A binder at this site on dephospho-CoA kinase from Fusobacterium nucleatum subsp. nucleatum had to cover hydrophobic side chains while accommodating the acidic and basic groups scattered among them, across several helices and a glycine-rich loop. Mutants of a 63-residue, three-helix minibinder were each compared with the template, the best design up to that point. All structures and effects on binding were computed, and none was measured.

Target sequence: MSIMIIGLTGGIASGKSTVSKYLAEKGFKVYDADKIAKDISEKKSVQEEIISTFGNKILDKNGNIDRKKLKEIVFENKEKLEKLNGIIHPKVINFYKELKEKKTDKVIIFDVPLLFESGIDKFCDKILVVISDYEVQLNRIIERDKINRELAEKIIKSQLSNEERIKKADVVIENNSNLEDLFKKVERFCETI

Starting binder sequence: MSYLEKGLEIVREAFEKRKRGEKVFMEYTFAHAAEVMRKEAEKKGKPPPTPLEVFYAYLILDN

Predicted starting complex, target first:
Amino acid sequence: MSIMIIGLTGGIASGKSTVSKYLAEKGFKVYDADKIAKDISEKKSVQEEIISTFGNKILDKNGNIDRKKLKEIVFENKEKLEKLNGIIHPKVINFYKELKEKKTDKVIIFDVPLLFESGIDKFCDKILVVISDYEVQLNRIIERDKINRELAEKIIKSQLSNEERIKKADVVIENNSNLEDLFKKVERFCETI
Amino acid sequence: MSYLEKGLEIVREAFEKRKRGEKVFMEYTFAHAAEVMRKEAEKKGKPPPTPLEVFYAYLILDN
């Protein structure tokens, strides 16, 4: 019995969410990394660990986490921001590790915006990357968010390049044109799985 | 508002747009917020947050 876990990610403004939605509509099980991390962060045990880590000074008069106090503390010091991340990130990783260890007879999609940065790629059997040419990325960002070109370029260049993503991918889908072209490429990919 | 608060607001607004069914580039969102917060970090001589750190901070502090 064969199991396949596909990690889906994309470059900045590449249209990965369009691919993810299309795969879900085709009947694939898609796990949304943002939702998973949110659900984990809301667990009582995680909140208790945050209190234990930062102490009573972050509590309001009712004993609940005062988000304003916590925000001030964690953003004053990179080390404390890392402590906060260190509570959540291992639990997110363990979720994906345990999910990989469960055998299914289906193809499963991990939709992860920050796939490589999070290390979730290590639990995937194949890596599917959606990319767009630099000028296409840039124009989409400027047009949608009405930001200047200089800021948009800085944001794109601060992240993994298309070359770096391609090197890490098993399959690459280019999204430089219209939706019809994109969906044809996704359908072609689906025929291989 | 501070650049820290502006960065968290960028992430919050993106998730609200997604809840309404609007198209959002989440990879861009986290990177954009991290870049906005970088200005505050530089004022204090500190290393800036990564996009992943921004996302996790949003989940705890602003969600």

Leu52Arg made predicted binding far weaker. In the binder's third helix, Leu52 had rested against target Leu114 and Ser118, whereas the mutant could not be placed on the target with confidence. A long, charged side chain was probably a poor match for this partly hydrophobic spot, and the starting design remained the template.

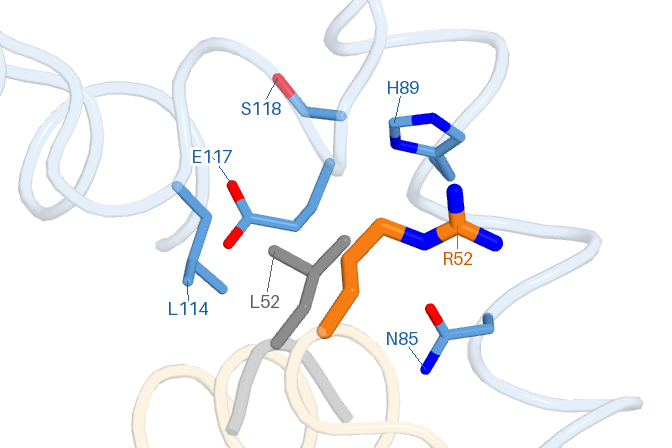
Leu52Arg near target Leu114, Glu117 and Ser118, with the old side chain in gray, the new one in orange and target residues in blue. Throughout, dashed lines are the polar contacts of just the one model drawn; the description keeps to bonds found in a majority of the models.

Arg18Lys/Lys23Pro gave stronger predicted binding and became the template. In the binder's first helix, lysine preserved the salt bridges that arginine had made with target Asp32 and Asp34. In the following loop, position 23 exchanged a hydrogen bond to target Thr18 for one between its own backbone and target Arg144. Proline may have stiffened the loop, but neither substitution was tested alone.

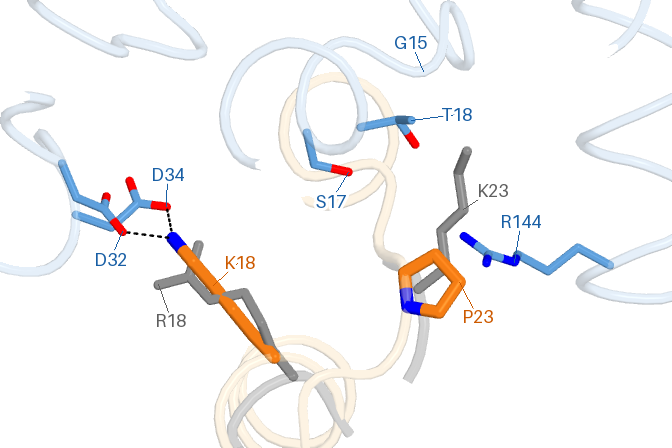
Arg18Lys/Lys23Pro with target Thr18, Asp32, Asp34 and Arg144.

With Leu4Tyr, predicted binding was stronger, and the substitution was carried forward. Both side chains at this first-helix position lay against target Phe75, and nearby binder residues Glu5 and Leu8 gained contact with target Lys71. An aromatic partner for the phenylalanine may have seated this end of the helix better.

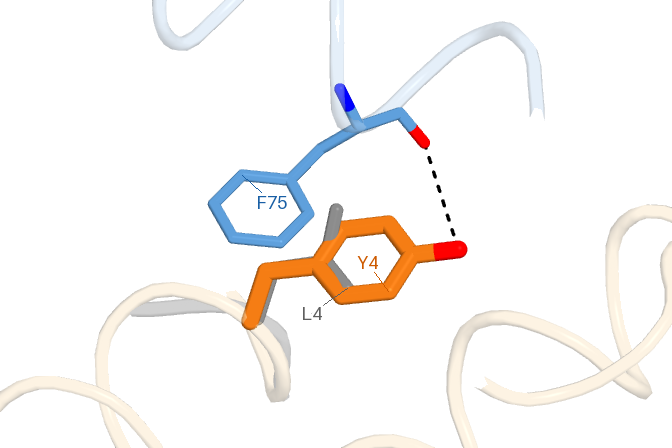
Leu4Tyr beside target Phe75.

Glu27Gln led to far weaker predicted binding and was discarded. In the binder's second helix, the glutamate had touched target Gly10 and Pro113 and formed a salt bridge with target Lys16. No reliable binding geometry emerged for the mutant. Because glutamine is similar in size but neutral, the result suggested that the negative charge mattered.

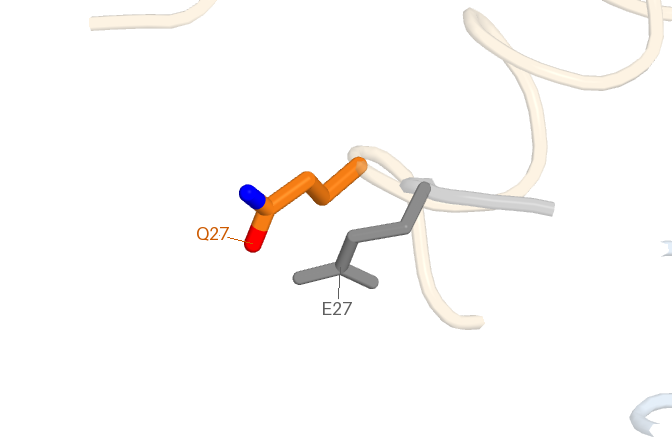
Glu27Gln, with the old binder laid onto the new pose and no target residue close enough to be drawn.

Leu61Tyr weakened predicted binding, so leucine was retained. Near the end of the third helix, it had contacted target Leu70, Lys71 and Phe75, of which tyrosine kept only Lys71. The larger ring and its polar hydroxyl presumably fitted this largely nonpolar patch less well.

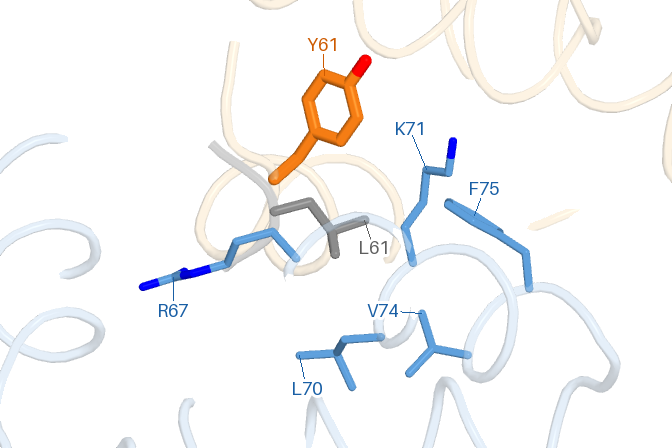
Leu61Tyr with target Leu70, Lys71, Val74 and Phe75.

For Phe25Asp, predicted binding was slightly stronger, and this mutant became the template. The phenylalanine, in the loop before the second helix, had leaned on target Ala13, Arg140 and Arg144. Aspartate accepted a hydrogen bond from the Ala13 backbone and formed a salt bridge with Arg144, both natural roles for a carboxylate. Losses elsewhere may have limited the gain, among them the hydrogen bonds from binder Pro23 to target Arg144 and from binder Tyr28 to target Asp145.

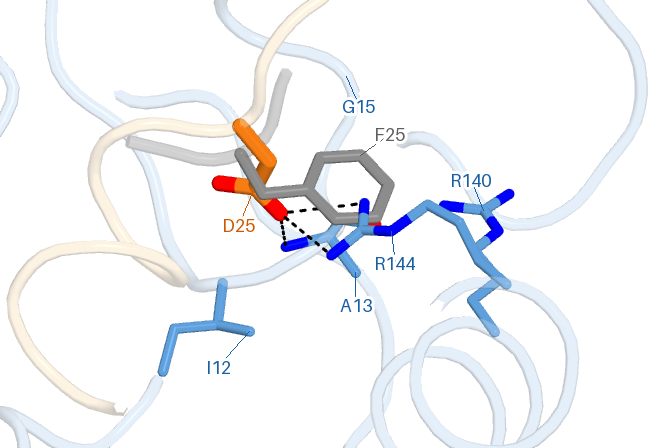
Phe25Asp with target Ala13, Arg140 and Arg144.

Tyr28Met left predicted binding about the same and was not adopted. From the second helix, tyrosine had reached target Ile12, Ile141, Asp145, Ile147 and Ile155, and methionine reached all but Ile147. A flexible hydrophobic chain apparently served as well as a ring on this isoleucine-rich surface.

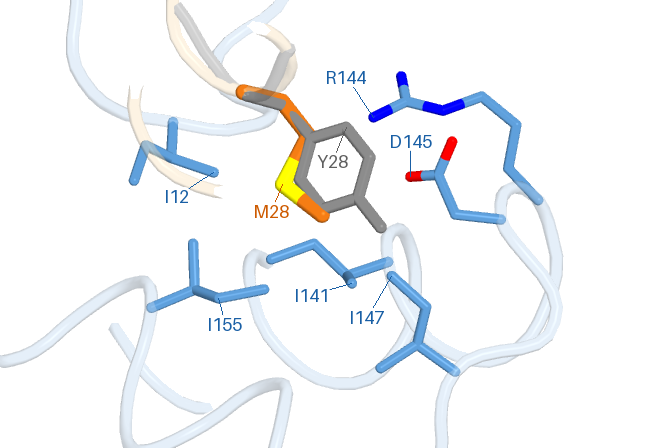
Tyr28Met among target Ile12, Ile141, Asp145, Ile147 and Ile155.

Tyr28Asp also made little difference to predicted binding, and the template kept its tyrosine. Aspartate stayed against target Ile12 and gave up the other isoleucines, instead forming a salt bridge with target Arg144 and a hydrogen bond to the backbone of target Ala13. Binder Asp25 shifted its own hydrogen bond from that alanine to the backbone of target Lys16. The new polar interactions may have offset the lost hydrophobic contact.

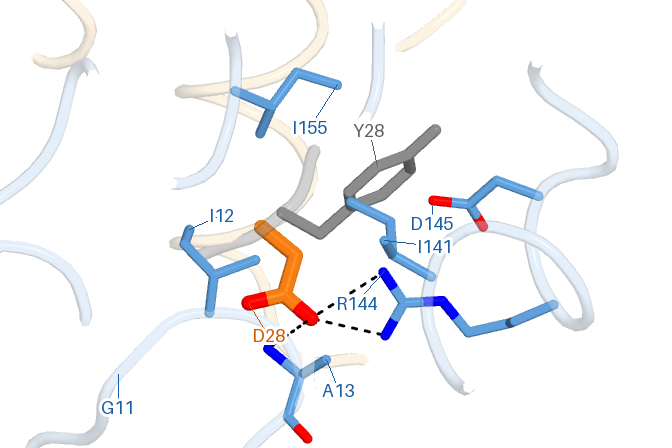
Tyr28Asp with target Ile12, Ala13, Ile141 and Arg144.

After Leu52Val, predicted binding was essentially unchanged, and the template stood. Valine maintained the contact with target Leu114 and touched target Glu117 in place of Ser118. Together with the arginine mutant, this suggested that the position accepted a smaller hydrophobic residue much more readily than a long cationic one.

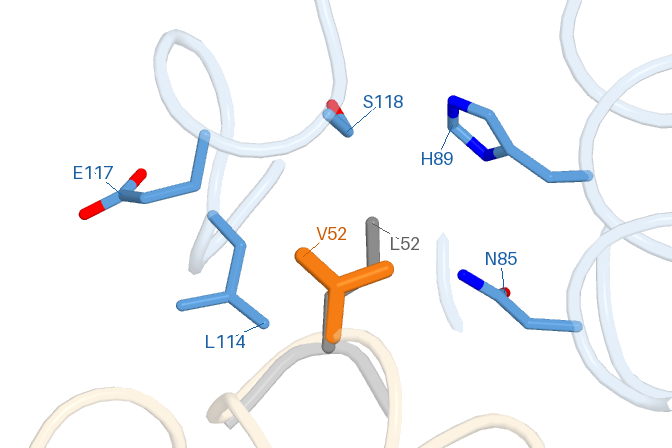
Leu52Val near target Leu114, Glu117 and Ser118.

Asn63Leu resulted in weaker predicted binding and was set aside. The binder's C-terminal asparagine had lain against target Lys38 and hydrogen-bonded to it. Leucine kept the backbone hydrogen bond to target Arg67, but its side chain moved among target Glu42, Gln47 and Arg67. These polar surroundings probably suited an amide better, although binder Phe30 also lost contacts, which could have contributed.

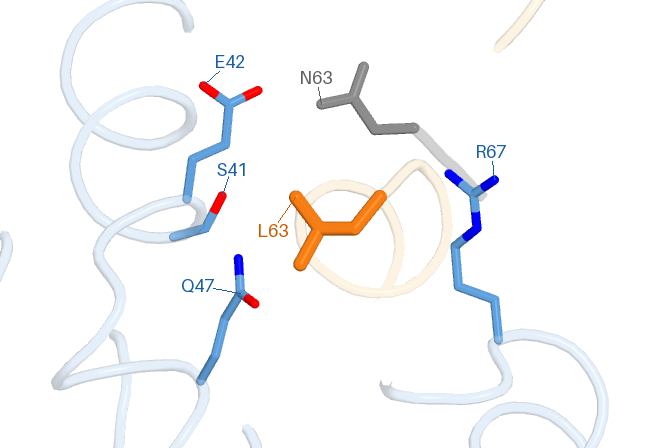
Asn63Leu with target Ser41, Glu42, Gln47 and Arg67, the old binder laid onto the new pose.

The His32Tyr/Leu61Tyr mutant was predicted to bind more weakly, and neither substitution was kept. Binder position 32, in the second helix, touched target Ile155 with either side chain. Binder Tyr61 contacted target Lys71 and Phe75 but again missed Leu70. Since Leu61Tyr had been unfavorable alone, it could account for the result, leaving the effect of His32Tyr unresolved.

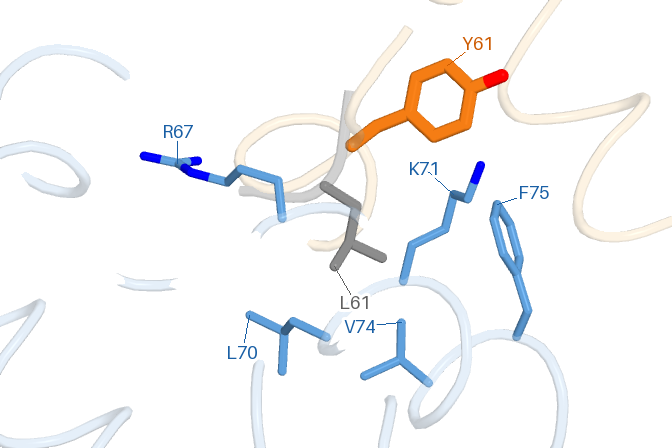
Leu61Tyr in the double mutant, with target Leu70, Lys71, Val74 and Phe75.

Lys46Tyr had no appreciable effect on predicted binding and was not carried forward. In the loop before the third helix, a hydrogen bond to the backbone of target Glu76 gave way to contact with target Asn77. Farther off, binder Glu27 traded its salt bridge with target Lys16 for one with target Arg165 and gained hydrogen bonds to target Thr9 and Gly10. These exchanges appeared to balance, with the glutamate still paired to a positive charge.

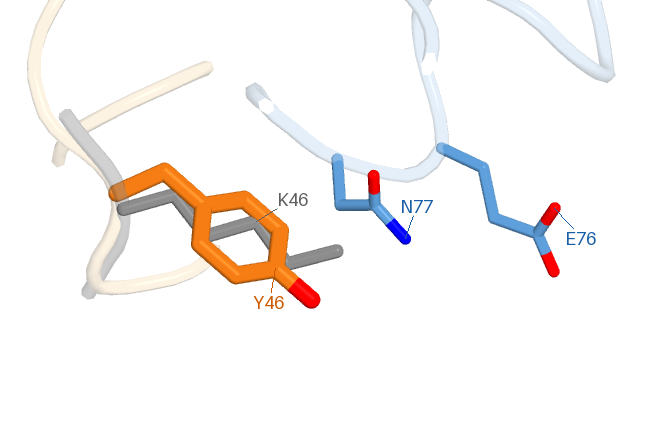
Lys46Tyr beside target Glu76 and Asn77.

With Phe30Asn, predicted binding was weaker, and phenylalanine stayed in the template. Its ring had extended from the second helix to target Asp34, Pro113 and Leu114, whereas asparagine reached only Leu114. The small polar amide probably covered the nonpolar proline and leucine less effectively.

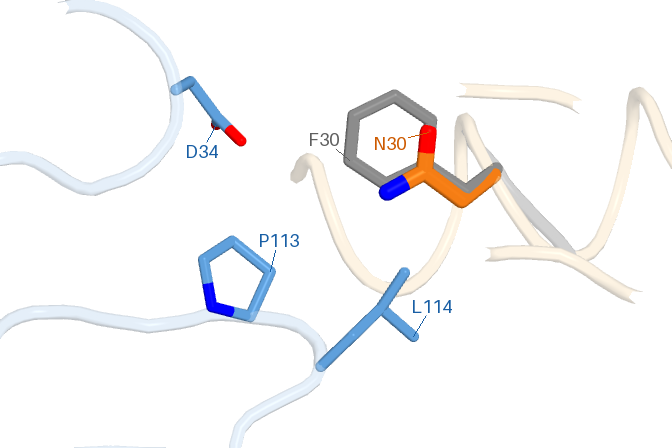
Phe30Asn with target Asp34, Pro113 and Leu114.

Phe30Trp/Pro49Tyr likewise weakened predicted binding and did not replace the template. Tryptophan, despite its size, retained only target Leu114 among the partners of binder Phe30. In the loop before the third helix, Pro49 had only grazed target Lys78 and Leu81, while tyrosine settled against both and hydrogen-bonded to the backbone of target Phe75. Neighboring binder residues Pro47 and Glu53 lost their packing against that lysine and leucine, respectively. A poorer fit at position 30 was plausible, but the two substitutions could not be separated.

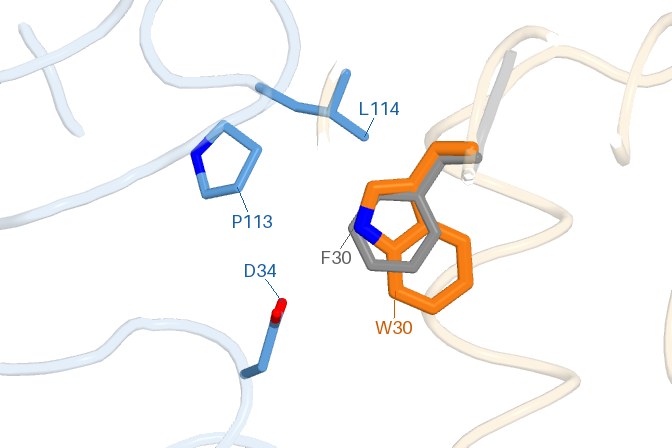
Phe30Trp in the double mutant, with target Asp34, Pro113 and Leu114.

The best design overall was Leu4Tyr/Arg18Lys/Lys23Pro/Phe25Asp. Its predicted binding was far stronger than that of the starting design, and its interface was modelled with confidence.

Final binder sequence: MSYYEKGLEIVREAFEKKKRGEPVDMEYTFAHAAEVMRKEAEKKGKPPPTPLEVFYAYLILDN

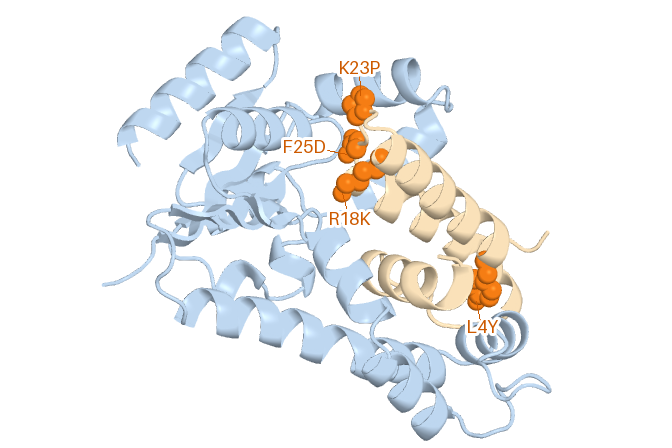
The whole final complex, with the target in pale blue, the binder in pale orange and the side chains that differ from the start as orange spheres.

Taken together, the predictions favored a binder with acidic side chains facing the target's glycine-rich loop and its basic neighbors. Glutamate at binder position 27, paired with target Lys16, was the clearest preference, and aspartate at 25, paired with target Arg144, added a little. Lysine at 18, opposite target Asp32 and Asp34, and proline at 23 were favored as a pair. The nonpolar patches called for well-fitted side chains: tyrosine at 4 against target Phe75, leucine at 61 against target Leu70 and Phe75, phenylalanine at 30 over target Pro113 and Leu114, and leucine or valine at 52 beside that same Leu114. Binder Phe55, Tyr56, Leu59 and Ile60 supplied much of the remaining third-helix interface but were not varied, while positions 28 and 46 tolerated the replacements tried. The predictions argued against neutralizing position 27, placing arginine at 52 or tyrosine at 61, reducing 30 to a small polar residue, and exchanging the hydrogen-bonding amide at 63 for leucine.